Mutational analysis of a nanobody designed against a response regulator receiver domain

The target was a response regulator receiver domain protein from Rhodospirillales.

Target sequence: MHVQVKIRAASRALRLLVAEDEAVIALGLKQFLLSAGHDVCGIVATADDAVAAAGRLHPDLVLMDIMLRNGDGVDAACSIWEAYRIRSLFMSALDMATQRDRAAAAYPLGFLTKPYRCEDLLSRLEQAACAGIGA

Starting nanobody sequence: QVQLVESGGGLVQAGGSLRLSCAASGYNLSNAAVGWFRQAPGKEREGVAAMSSSRDTTLYADSVKGRFTISRDKGKNTVYLQMDSLKPEDTATYYCAALTVDSDDRMELHWGQGTQVTVSS

Predicted complex (target, then binder):
């Protein structure tokens, strides 16, 4: 008997926009987030679509993959913060040290280094909810 | 150790059909999001089809919609891609992929070594 993933009910549901160009990852992440009690209001695969969707859907938070195929997730997050005052949680590979300085302009919630623990993602979302994001 | 092994590729005439299989070991795919990617020489890898673990959501690239069908057999821990009405443009190496959660509670994308599909005119 074992628990593969600890899924804890969110203290408050967040409306999340997922920006991820790998469809398998996006669908798996959506199902995980729904199981944890959050809402996924959109999935987008490009930086331009992330900016447009943030304006249209006004999510509480964007889960932003930095490495989007045809664009820069950091630039998208900066645009989203500037235009709509919506923050992002970045998901990045280990070699993103140079992106951290540039990403500061987006006022990010933080960074999760891939592969990240499911509990670390949920903990960051709880921190966001406790800090009043989406209230 | 998660391993994904693709099979079923080969040479087929345009208009023909192939069924690709992806057998998994080291992980139970019934709770994983799964999908197929392809890469032709000189081109970027592209997603072809994906399916959520609950099977209620599927996504297809526009170029294959209506011709390809992703499915899975949870009893055999296997994912399939049925490819009908094949075109020379479908020639590529096809890779199966799965999003898994490992023993350290980490989400990780795995894919196999691929199977070649060649569609002749």
């Amino acid at each position: 008997m074992h628990v593969q993933v600890k899924i804890r009910a969110a203290s408050r549901a967040l409306r999340l926009l997922v920006a991820e160009d790998e469809a398998v990852i996006a669908l798996g992440l959506k199902q995980f987030l729904l199981s944890a009690g959050h809402d996924v209001c959109g999935i987008v695969a490009t930086a331009d679509d992330a900016v447009a969707a943030a304006g249209r859907l006004h999510p509480d938070l964007v889960l932003m993959d930095i490495m989007l195929r045809n664009g820069d997730g950091v630039d998208a997050a900066c645009s989203i913060w500037e235009a709509y005052r919506i923050r992002s949680l970045f998901m990045s590979a280990l070699d993103m040290a140079t992106q951290r300085d540039r990403a500061a302009a987006a006022y990010p919630l933080g960074f999760l280094t891939k592969p990240y623990r499911c509990e670390d993602l949920l903990s960051r979302l709880e921190q966001a909810a406790c800090a009043g994001i989406g209230a | 150790q998660v391993q994904l092994v693709e099979s079923g590729g080969g040479l087929v005439q345009a208009g023909g059909s192939l069924r690709l299989s992806c057998a998994a070991s080291g992980y139970n795919l019934s709770n994983a999001a799964v999908g197929w990617f392809r890469q032709a020489p000189g081109k970027e890898r592209e997603g072809v089809a994906a399916m959520s673990s609950s099977r209620d959501t599927t996504l297809y690239a526009d170029s294959v919609k209506g011709r390809f069908t992703i499915s899975r057999d949870k009893g055999k821990n296997t994912v399939y891609l049925q490819m009908d009405s094949l075109k020379p443009e479908d020639t590529a190496t096809y890779y199966c992929a799965a999003l898994t959660v490992d023993s350290d509670d980490r989400m990780e994308l795995h894919w196999g070594q691929g199977t070649q599909v060649t569609v002749s005119s």

The site comprised target helix residues A23, V24, I25, L27, G28, L29, Q31, F32, C118 and E119, and loop residues E22, P115, Y116 and R117. Initially, the nanobody's CDR1, CDR2 and framework covered the hydrophobic patch around target V24 and L27, while CDR3 reached across to target P115–E119. Numbering is sequential along each chain, not by an antibody scheme, and residues belong to the nanobody unless marked as the target's. All structures and outcomes were predictions, unsupported by affinity measurements. Each variant was compared with its parent, the best design up to that point.

1. S30N+A33Y+L99M+M107Y greatly reduced predicted binding. In the parent, A33 lay against target L27, L99 against target I25 and G28, and M107 against target L29, F32 and C118. The variant could not be placed reliably, so crowding by the two bulky tyrosines remained only a possible explanation.

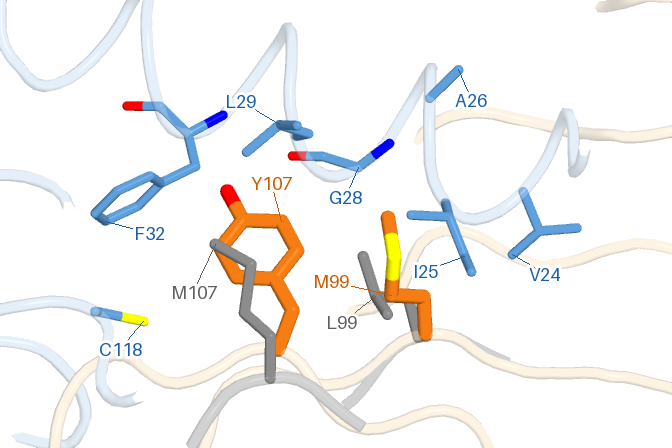
M107Y and L99M are overlaid on the parent's pose near target I25, G28, F32 and C118, with old side chains gray, new ones orange and target residues blue. Only one of the repeated predictions is pictured each time, with dashes for its possible hydrogen bonds; some don't hold up in repeat predictions, and the text doesn't count them.

2. Y27N+G35A+V101Y ranked far worse and gave no dependable complex. V101 had contacted target V5 and C118, G35 had grazed target V24, and Y27 had lacked a stable contact. Either added bulk at the interface or an altered CDR1 shape could have been responsible.

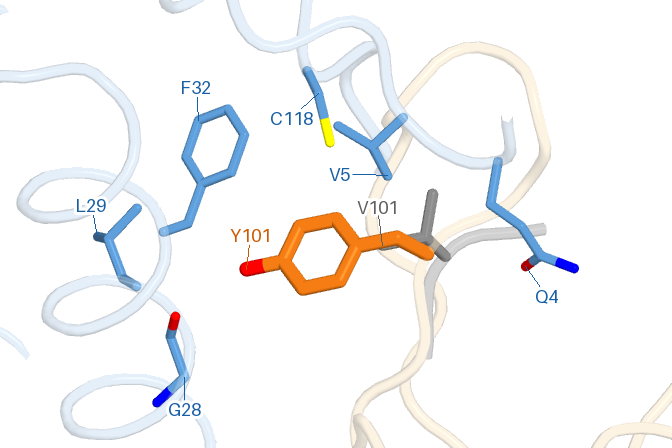
V101Y is overlaid on the parent's pose near target V5, F32 and C118.

3. Y27T+V34L+S54L+R106V was predicted to be strongly deleterious. R106 had rested along target P115, Y116 and R117 and hydrogen-bonded to the backbone of target P115. Valine's short, nonpolar side chain cannot form such a bond, but without a credible binding mode the cause stayed uncertain.

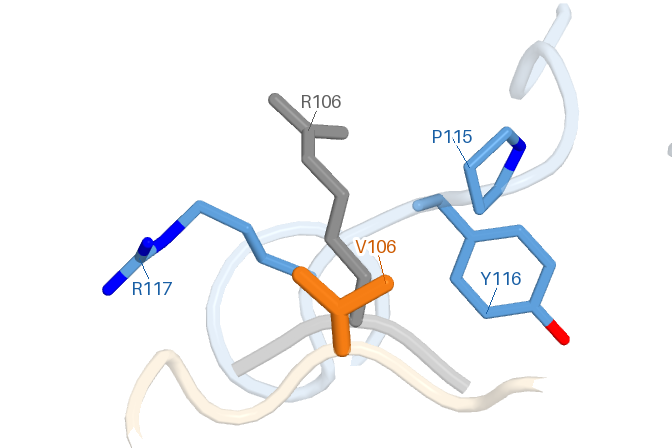
R106V is shown with target P115, Y116 and R117.

4. With N31L+T57I+D105G+M107P, predicted binding was sharply reduced, and no reliable complex emerged. D105 and M107 had formed backbone hydrogen bonds with target C118 and Y116, respectively. Proline lacks an amide hydrogen and constrains the chain, which made M107P a plausible cause.

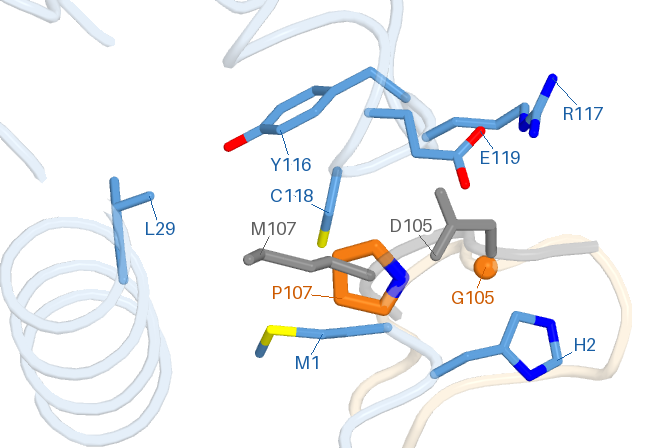
D105G and M107P are shown with target L29 and Y116–E119.

5. L99F+V101I+D102M improved predicted binding and became the parent. F99 retained contact with target I25 and G28 and added target V24, while I101 exchanged target V5 for target F32 and stayed against target C118. Position 102 had no stable contact before or after. Target G28, having no side chain, may leave room for an aromatic ring, although the three contributions were not separated.

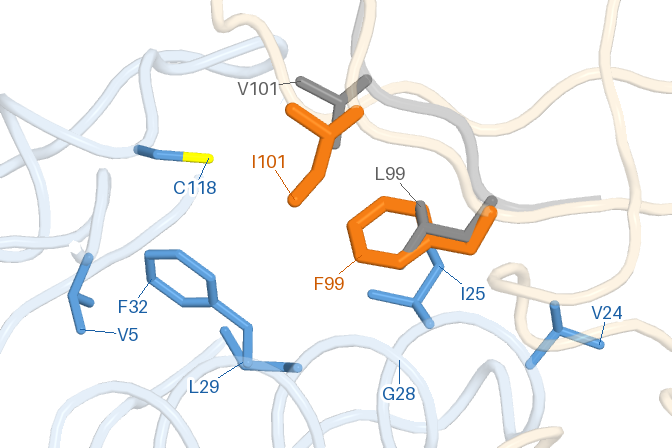
L99F and V101I are shown with target V24, I25, G28, F32 and C118.

6. G35R+R55S+R106H ranked far worse, and its placement was unresolved. G35 had sat at the margin of target V24, where a long, charged arginine would probably fit poorly. Histidine may also have disturbed the contact between position 106 and target P115.

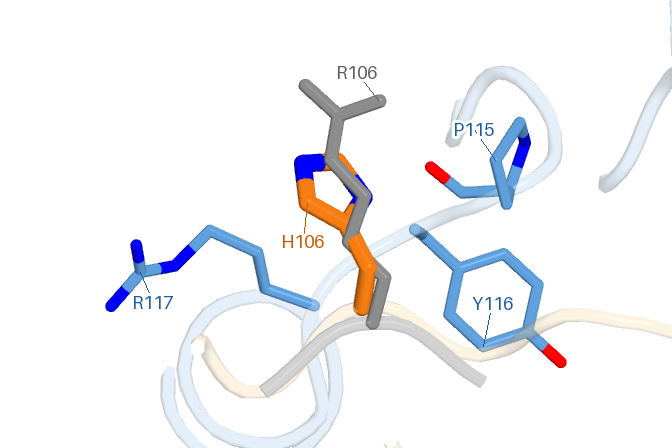
R106H is overlaid on the parent's pose near target P115, Y116 and R117.

7. E108Q left predicted binding essentially unchanged and was not retained. Glutamate had touched target P115, whereas glutamine made no persistent contact, suggesting that neither this contact nor the charge mattered much here.

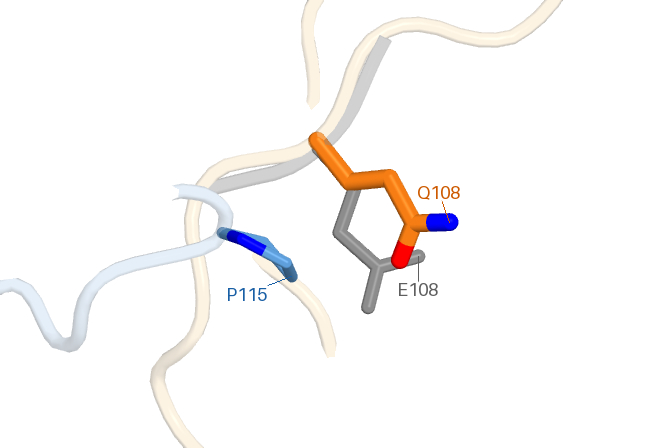
E108Q is shown beside target P115.

8. T100I was predicted to be beneficial and was carried forward. Neither residue engaged the target steadily, and the contacts of F99 with target V24 and E108 with target P115 receded. The contacts therefore did not explain the gain, which may have arisen from the conformation of CDR3.

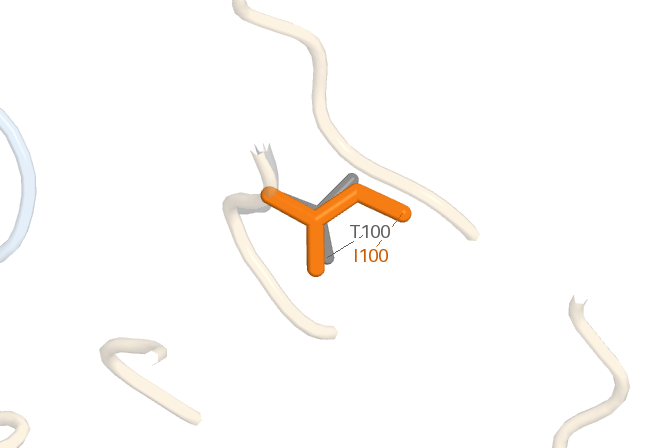
T100I is shown with no target residue near enough to draw.

9. F99L+M107D+E108Y greatly reduced predicted binding, leaving no trustworthy model of the complex. M107 had nestled against target F32 and C118, a nonpolar setting in which burying aspartate would probably be costly. The ring covering target I25 and G28 was removed at the same time.

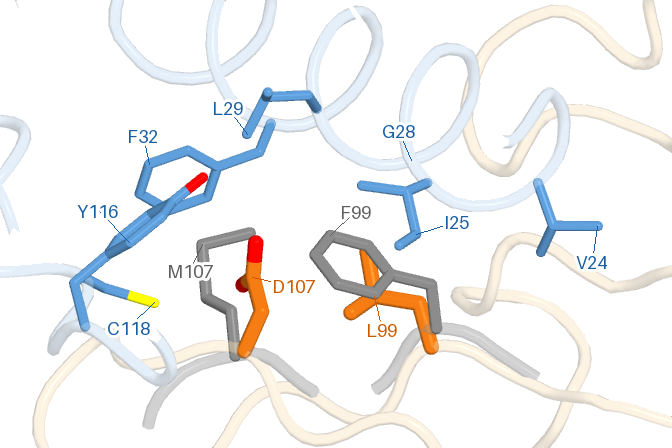
M107D and F99L are overlaid on the parent's pose near target I25, G28, F32 and C118.

10. N31L+R55G+D105G+E108Q ranked better and became the parent. G105 gave up the aspartate's other contacts but kept the backbone hydrogen bond to target C118, and removing a negative charge near target E119 may have relieved repulsion. Q108 settled against target P115, while positions 31 and 55 still lacked stable contacts. The tolerance of N31L and D105G here pointed to M107P or T57I in variant 4, although the parents differed.

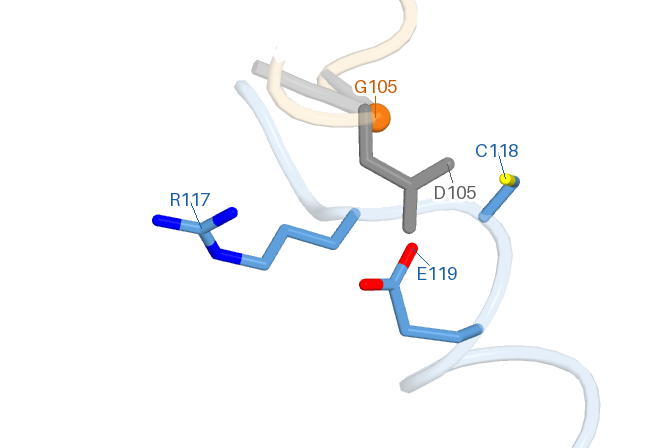
D105G is shown with target R117, C118 and E119.

11. For S54L+F99V+D104W, the predicted effect was strongly deleterious. W104 preserved the backbone hydrogen bond to target R117, and position 54 remained unengaged. V99 touched target V24 as well as target I25 and G28, so the contacts offered little explanation, though valine may have filled the space less fully than phenylalanine.

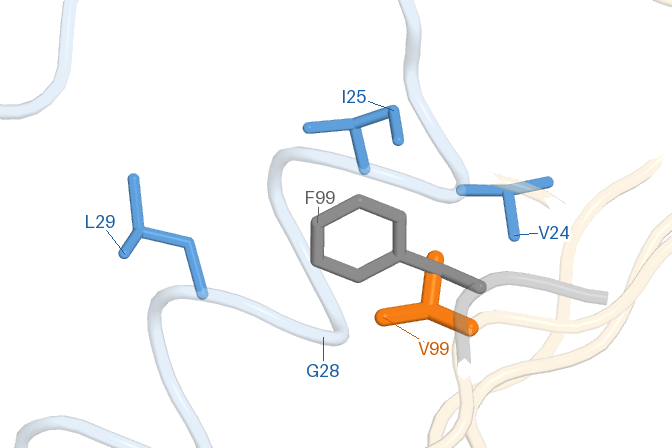
F99V is shown with target V24, I25, G28 and L29.

12. S52A+S53D+F99M+G105L ranked far worse. D53 gained a hydrogen bond to target Q31, and M99 and L105 kept their predecessors' contacts. However, A33, F37 and T57 lost contact with target V24, E22 and L27, respectively, suggesting an unfavorable shift despite new contacts elsewhere.

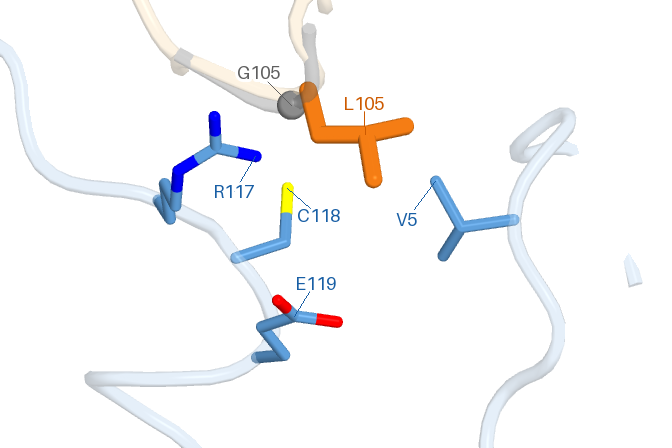
G105L is shown with target V5, R117, C118 and E119.

13. R106W reduced predicted binding. Tryptophan extended the contact from target P115 to target Y116 and R117 and removed a positive charge near the latter. These apparently favorable changes did not explain the result, but the single mutation showed that arginine was preferred over the large aromatic group.

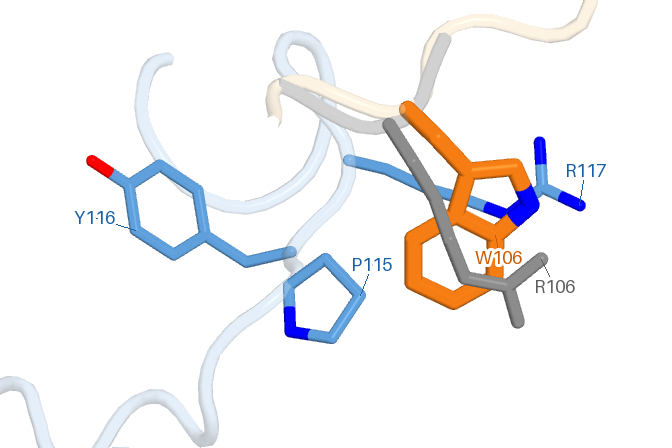
R106W is shown with target P115, Y116 and R117.

14. A33Y+S52I+G105D was predicted to be highly deleterious, and no convincing binding mode was found. The small A33 had fitted against target V24 and L27, where tyrosine may have been too large, consistent with variant 1. G105D also restored the charge that had previously lain near target E119.

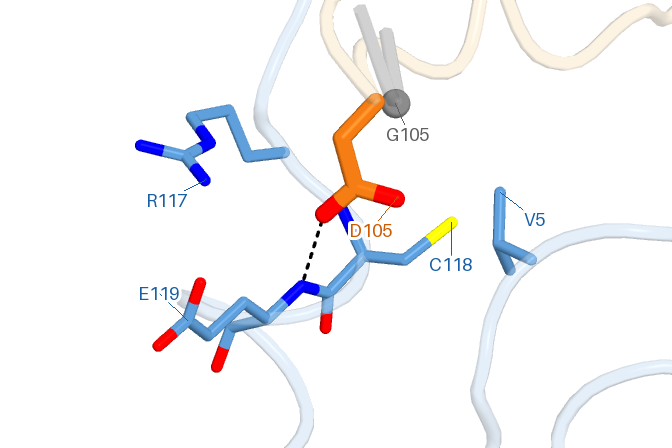
G105D is shown with target V5, R117, C118 and E119.

15. With S53R+F99M+G105P, predicted binding was greatly reduced. R53 reached target Q31, M99 remained on target I25 and G28, and P105 met target V5 while keeping the backbone bond to target C118. A33 lost contact with target V24. Loss of the aromatic ring or stiffening of the loop may have contributed, but the contacts revealed no clear cause.

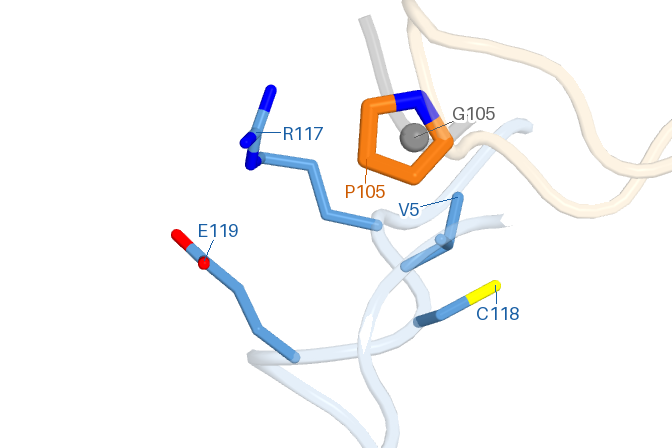
G105P is shown with target V5, R117, C118 and E119.

16. S53L+F99T+D104S+L109V ranked far worse. T99 hydrogen-bonded to the backbone of target V24 but lost target I25, and both V109 and A50 lost target V24. L53 and S104 made backbone hydrogen bonds to target Q31 and R117, respectively. The polar interactions apparently failed to offset the thinner hydrophobic packing.

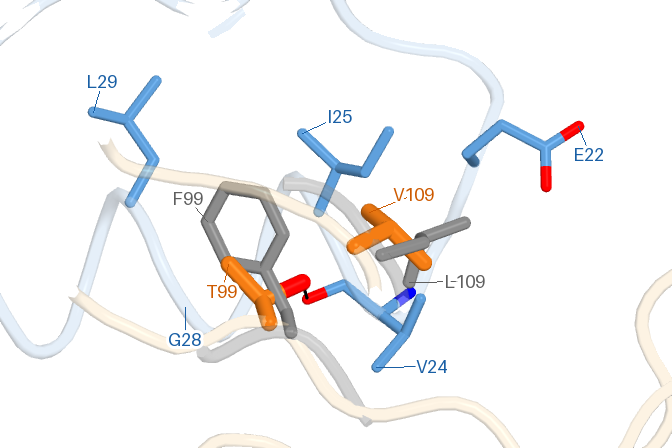
F99T and L109V are shown with target V24, I25 and G28.

The best design overall was variant 10, which carried N31L+R55G+L99F+T100I+V101I+D102M+D105G+E108Q. It ranked far better than the starting nanobody, and its interface was predicted with confidence.

Final nanobody sequence: QVQLVESGGGLVQAGGSLRLSCAASGYNLSLAAVGWFRQAPGKEREGVAAMSSSGDTTLYADSVKGRFTISRDKGKNTVYLQMDSLKPEDTATYYCAAFIIMSDGRMQLHWGQGTQVTVSS

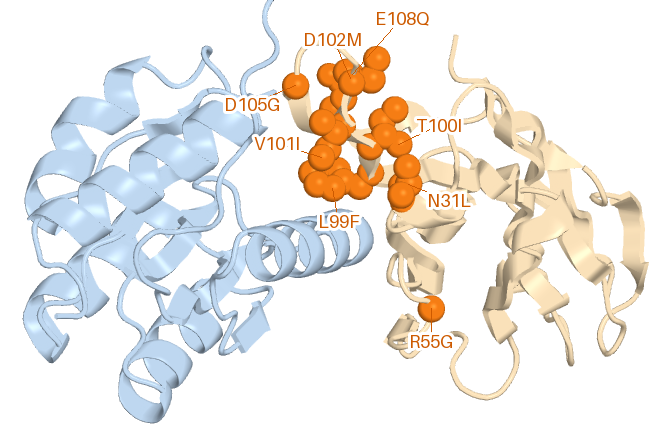
The final complex is shown with the target pale blue, the nanobody pale orange and the side chains that differ from the start as orange spheres.

The predictions favored a binder that covered the target's hydrophobic helix and paired with its backbone at Y116 and C118. A33, F37, A50, T57, L59 and L109 surrounded target E22–L27, F99 lay over target I25 and G28, and the nonpolar I101 and M107 met target F32. An aromatic ring appeared preferable at position 99, since every variant that replaced it ranked far worse, although always alongside other mutations. G105 and M107 supplied the backbone pairing, with R106 and Q108 against target P115. Single mutations supported isoleucine over threonine at position 100 and arginine over tryptophan at 106.

More tentatively, the combined mutations argued against bulk at positions 33 and 35, shorter side chains at 99 and 109, aspartate, leucine or proline at 105, and tyrosine, proline or aspartate at 107. Added contacts with target Q31 did not rescue any variant that had given up F99.